# Side-chain changes in a minibinder against Host factor-I protein

A tyrosine on the first helix of the target, Host factor-I protein, lay at the heart of this site, with a valine and two phenylalanines of the three-helix starting binder gathered around it. All structures and binding outcomes here are predictions from modelled complexes, not measurements.

Target sequence: MKYMHMFFDSILMYLEHYEMPCTFVLSNGKPLKGKVVGRDKYMIYVETEEKQHFLFKSNVMDVIPNEKIDLKTAKESVKNHLSKKTRSGI

Starting binder: MSEEERKEAEEMIKEFEEQVKIFLPMLDAALEAIKKSGGNEKVKERQQIMAVFMAFGVISNYDQLEKKGIATPEHNRMLIELLQKALEVLN

Each variant was made from the template, the best design up to that point, and compared with it.

## N61R

Introducing N61R into helix 2 of the binder left its predicted affinity about the same. The asparagine had only grazed target M13, whereas the longer arginine lay against it. That closer contact brought no evident benefit, and the starting design remained the template.

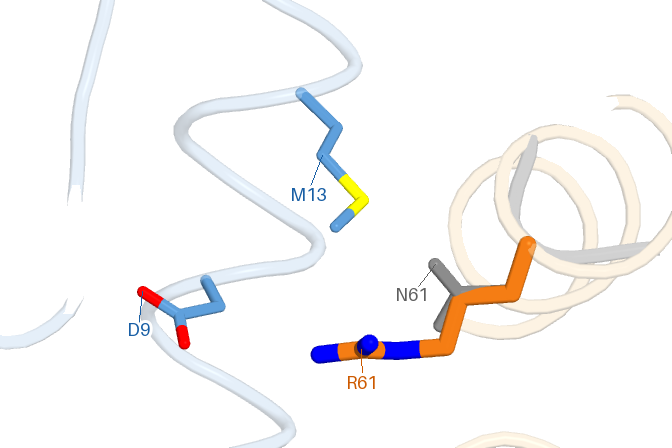
N61R beside target D9 and M13, with the old side chain in gray, the new one in orange and target residues in blue. Here and below, any dashes link polar atoms that lie close in one sampled model; the description keeps to bonds found in a majority of the models.

## E15V/F53R

Given E15V/F53R, the variant was expected to fall short of the template in binding. On helix 2, F53 had nestled among target F7, I11, Y14 and I69. Arginine kept only I11 of these and added a backbone hydrogen bond to target S10. On helix 1, V15 gave up faint contacts with target M6 and M13. A charge in a hydrophobic pocket seems the likelier cause, although the substitutions were not separated.

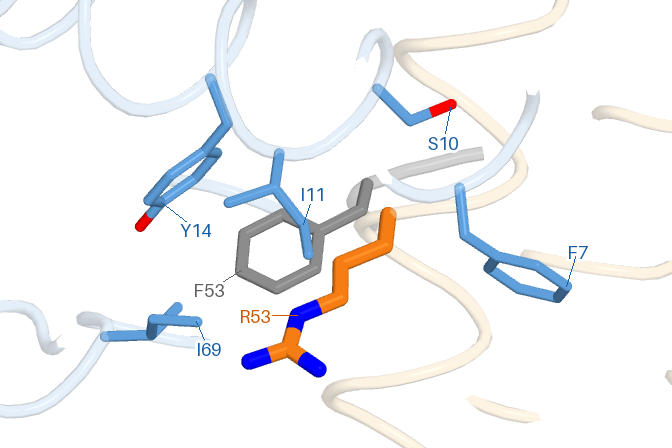
F53R among target F7, S10, I11, Y14 and I69.

## E45D/E66P

One would expect the E45D/E66P variant to bind about as tightly as the template. Both sites lay on helix 2, where D45 remained at the fringe of target L71 and proline removed the salt bridge from E66 to target K85. Binder D63 still paired with that lysine, which may have cushioned the loss.

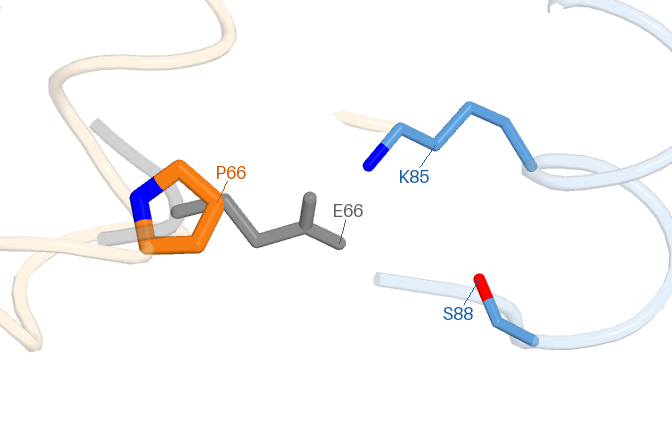
E66P near target K85 and S88.

## I22Y/I49F

The binder with I22Y/I49F was predicted to bind about as avidly as the template. On helix 1, Y22 kept target M6 and exchanged target Y3 for K2. On helix 2, F49 met target I69 and L71 just as isoleucine had. Both rings apparently fitted without offering an advantage.

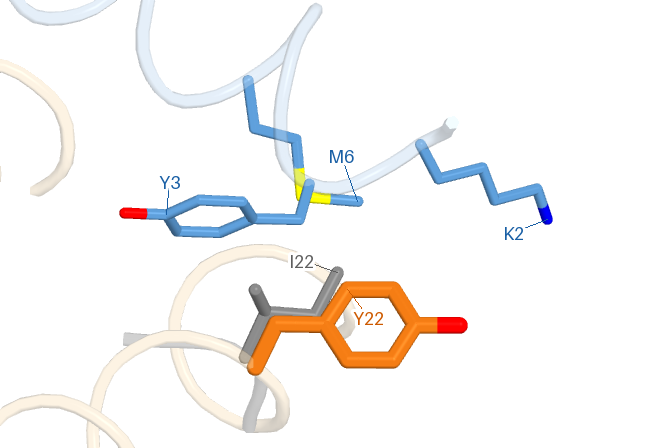
I22Y beside target K2, Y3 and M6.

## E45I/G57R

The sequence containing E45I/G57R bound more loosely in the prediction. G57 on helix 2 had skimmed target S10 and M13; arginine leaned on M13 and formed a salt bridge with target D9, while I45 stayed peripheral. Meanwhile binder E18 and Q19 lost their polar links to target K2 and S10. The long side chain may have disturbed the seating of the helices.

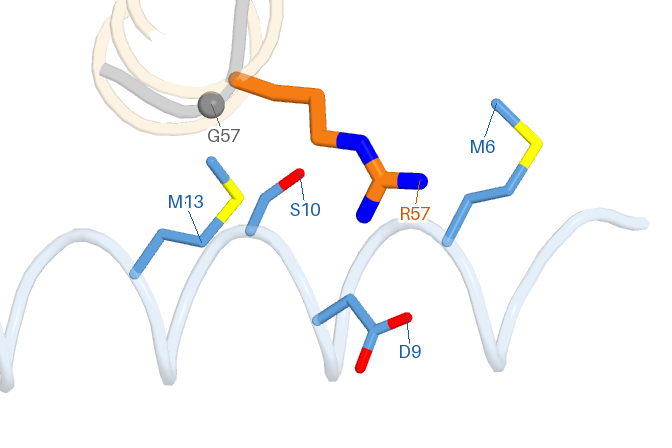
G57R with target M6, D9, S10 and M13.

## I49F/G57F

The computed verdict on I49F/G57F was probably a weaker binder. F49 kept the usual partners, and F57 pressed against target S10 and M13. As with G57R, binder Q19 lost its hydrogen bond to target S10 and binder I80 left target T86. Since I49F had been tolerated alongside I22Y, crowding at position 57 is the natural suspect.

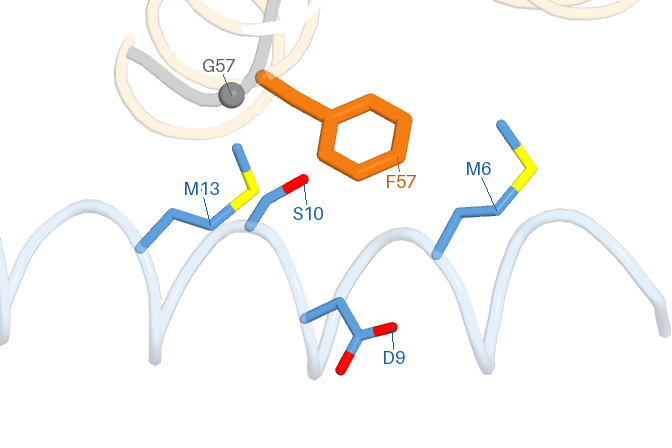
G57F with target M6, D9, S10 and M13.

## E18P/N76Q

Introducing E18P/N76Q roughly preserved the modelled affinity. Proline on helix 1 abolished the salt bridge to target K2. On helix 3, Q76 kept the hydrogen bond to the backbone of target K85 but left G89. Binder D63 also lost its pairing with K85, suggesting that these salt bridges were dispensable.

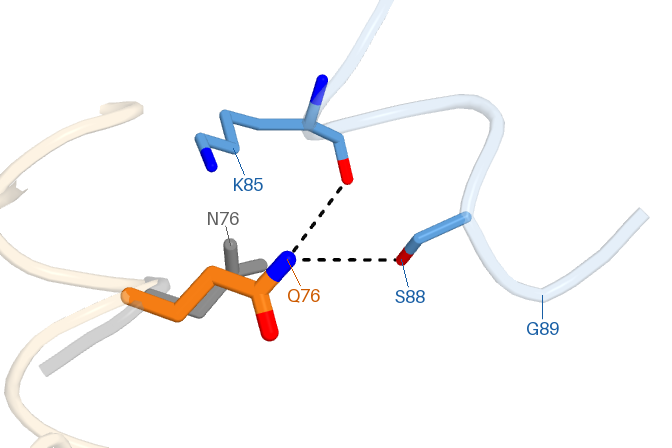
N76Q beside target K85, S88 and G89.

## E18Y/Q48M

Given E18Y/Q48M, the variant was expected to match the template in binding. The new tyrosine traded the salt bridge with target K2 for contact with target Y3, and M48 on helix 2 rested on target L71 as glutamine had. Binder E45 gained a salt bridge to target K68, while I22 parted from target M6. Gains and losses may have cancelled.

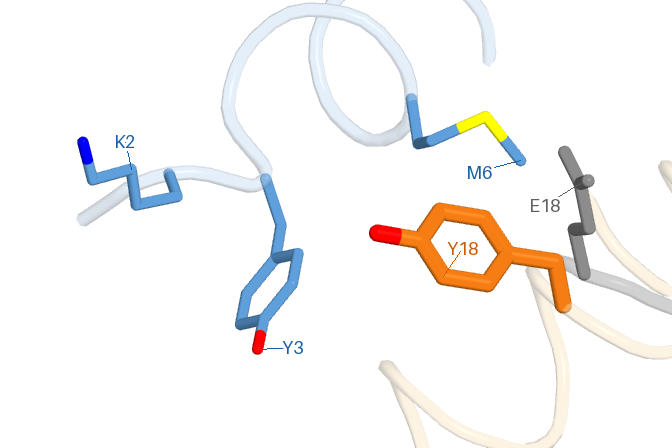
E18Y near target K2, Y3 and M6.

## Q19M/N76S

One would expect Q19M/N76S to hold the target about as tightly as the template. On helix 1, methionine replaced the hydrogen bond to target S10 with nonpolar contact to target M6. The shorter S76 no longer reached target K85 or G89. Neither original hydrogen bond therefore appeared essential.

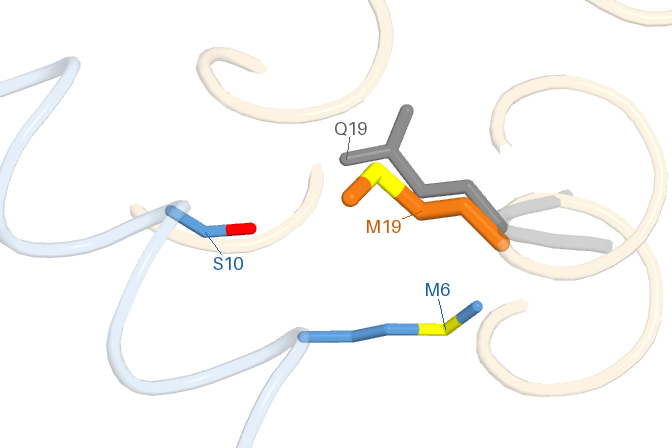
Q19M beside target M6 and S10.

## A33T

The binder with A33T was modelled to bind about as avidly as the template. Neither alanine nor threonine at this helix 1 position made lasting contact with the target, so the added hydroxyl had no partner there.

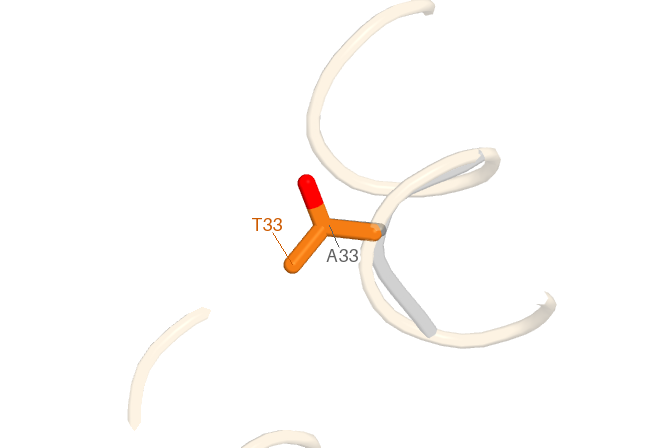
A33T, with no target residue near enough to draw.

## F53G/F56Y

The sequence containing F53G/F56Y was computed to bind more loosely. Glycine vacated the pocket lined by target F7, I11, Y14 and I69. A turn along helix 2, Y56 stayed against target Y14, H17 and Y18, left V78, and hydrogen-bonded to target Y18 and S77. Those bonds presumably could not repay the missing ring, though the effect of F56Y alone remained unknown.

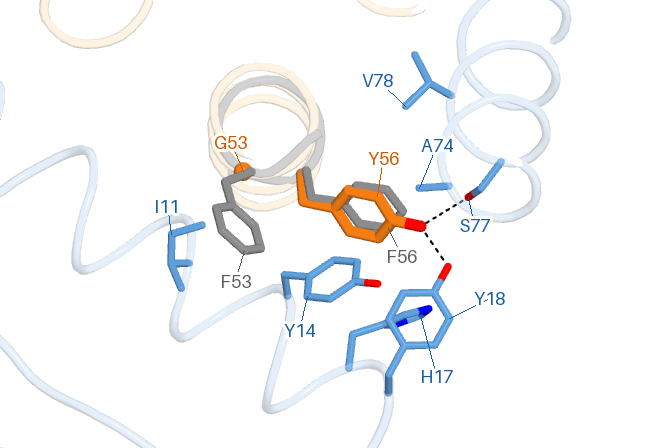
F53G and F56Y among target I11, Y14, H17, Y18, S77 and V78.

## F23G/F53Q

F23G/F53Q was assessed as probably a poorer binder in the model. On helix 1, F23 had covered target M6, F7 and S10, and glycine held none of them. Q53 retained target F7 and made a backbone hydrogen bond to S10, but abandoned the rest of its pocket. Lost hydrophobic burial is a plausible explanation, with each site's share unresolved.

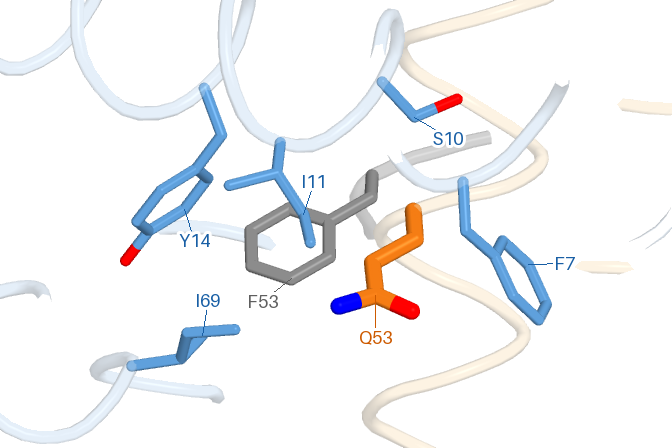
F53Q among target F7, S10, I11, Y14 and I69.

## F16Y

Introducing F16Y kept the expected affinity near that of the template. Neither ring engaged the target steadily from this spot on helix 1. Binder A55 slipped away from target V78 at no apparent cost.

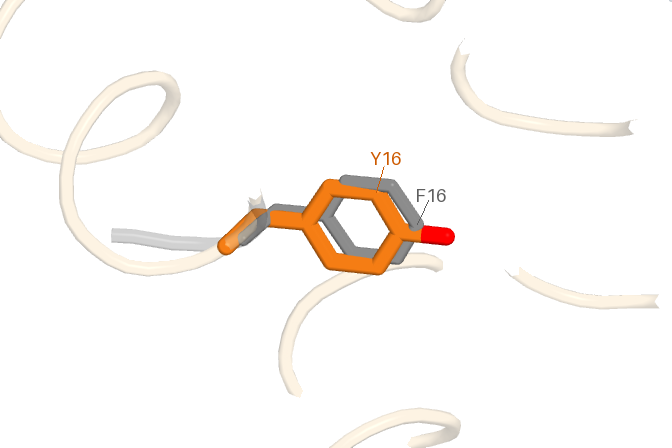
F16Y, with no target residue within drawing range.

## D63N/L79Y

Given D63N/L79Y, the variant was predicted to bind on a par with the template. Neutral N63 on helix 2 lost the salt bridge to target K85, while Y79 on helix 3 lay along that lysine as leucine had. Binder N76 also lost its hydrogen bond to the K85 backbone, again suggesting that the polar contacts here were forgiving.

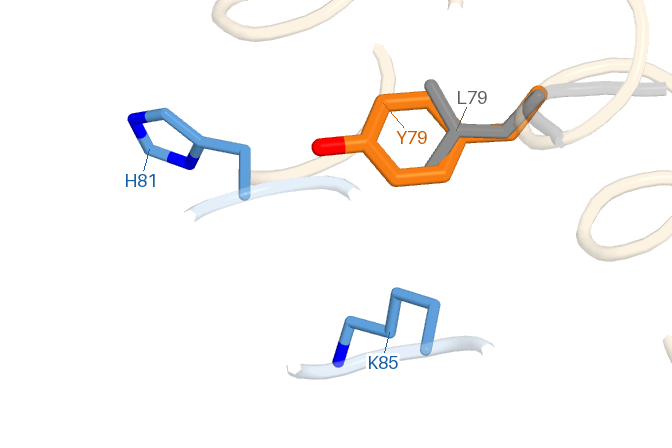
L79Y beside target H81 and K85.

## F23Y

One would expect the F23Y variant to bind far more tightly than the template. Phenylalanine had rested on target M6, F7 and S10. Tyrosine lay against target Y3 and M6 and hydrogen-bonded to both S10 and the M6 backbone, while binder M54 gained contact with target Y3. The hydroxyl probably satisfied polar groups on the target helix while the ring preserved hydrophobic cover. This variant became the template.

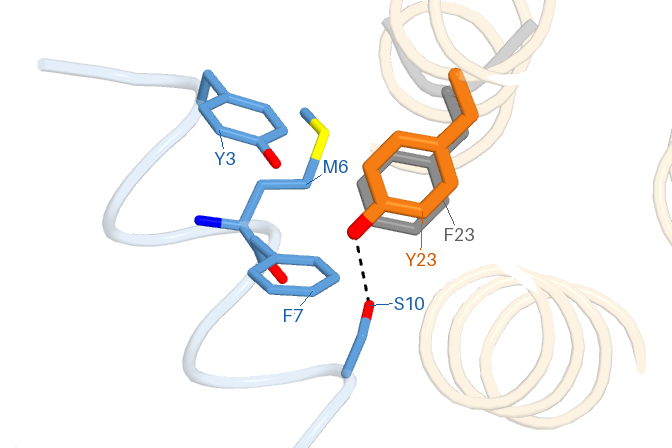
F23Y with target Y3, M6, F7 and S10.

## E3P/Q84E

The binder with E3P/Q84E was expected to bind about as avidly as the F23Y template. Position 3, at the start of helix 1, had no stable target contact before or after. On helix 3, E84 touched target L82 as the similarly shaped glutamine had. Neither substitution was kept.

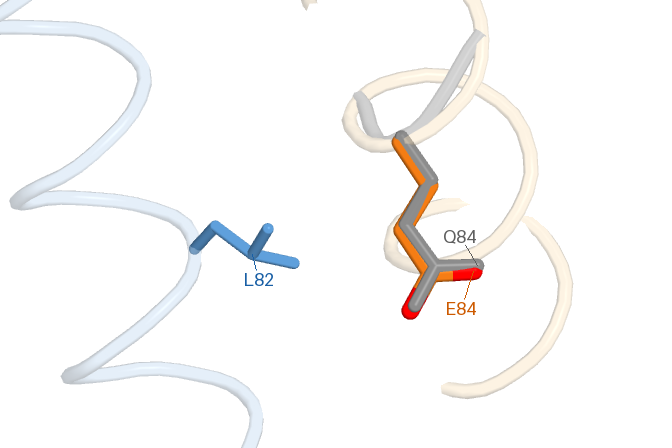
Q84E beside target L82.

## S60G/I80V

The sequence containing S60G/I80V was predicted to bind more tightly than the template, and replaced it. On helix 2, S60 had sat against target M13, which glycine merely brushed. On helix 3, V80 kept target L82 but released T86, and binder I22 also left target Y3. These losses do not explain the gain, and neither substitution can be credited alone.

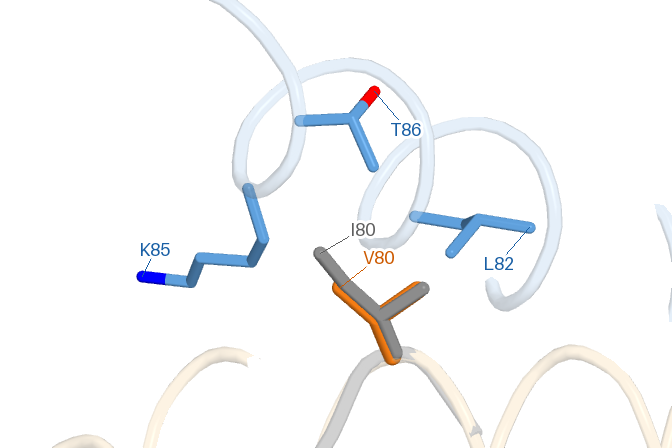
I80V near target L82, K85 and T86.

## The resulting design: F23Y/S60G/I80V

The best design carried F23Y/S60G/I80V. Its predicted binding was far better than at the start, and its interface was modelled with confidence.

Final binder: MSEEERKEAEEMIKEFEEQVKIYLPMLDAALEAIKKSGGNEKVKERQQIMAVFMAFGVIGNYDQLEKKGIATPEHNRMLVELLQKALEVLN

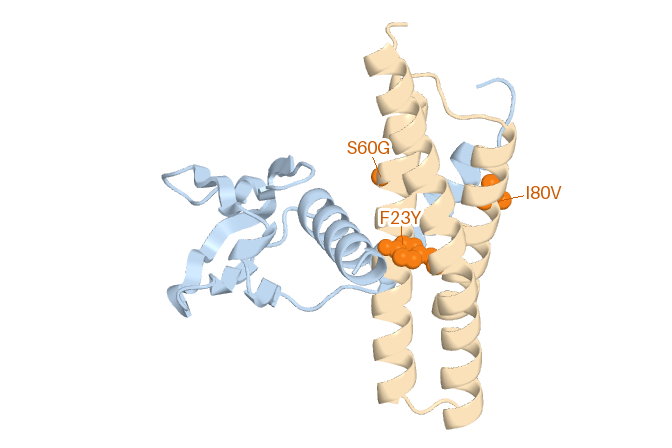
The final complex, with the target in pale blue, the binder in pale orange and the F23Y/S60G/I80V sites as orange spheres.

## What this target wants from a binder

The predictions favored an aromatic core against the target's first helix. The clearest preference was tyrosine at binder position 23, where it could hydrogen-bond to target S10 and the M6 backbone. Binder F53 filled the pocket of target F7, I11, Y14 and I69, and F56 lay on target Y14, H17 and Y18. Binder L83, L87 and L90 extended the nonpolar surface along target K75 to L82, although they were never varied.

Small side chains were favored near target M13: glycine at binder position 57, and glycine at 60 when paired with valine at 80. The changes to avoid were bulk at 57 and replacement of F53 by arginine, glutamine or glycine; all lowered predicted binding, though always alongside another substitution. Individual salt bridges to target K2 and K85 could be given up with little predicted effect.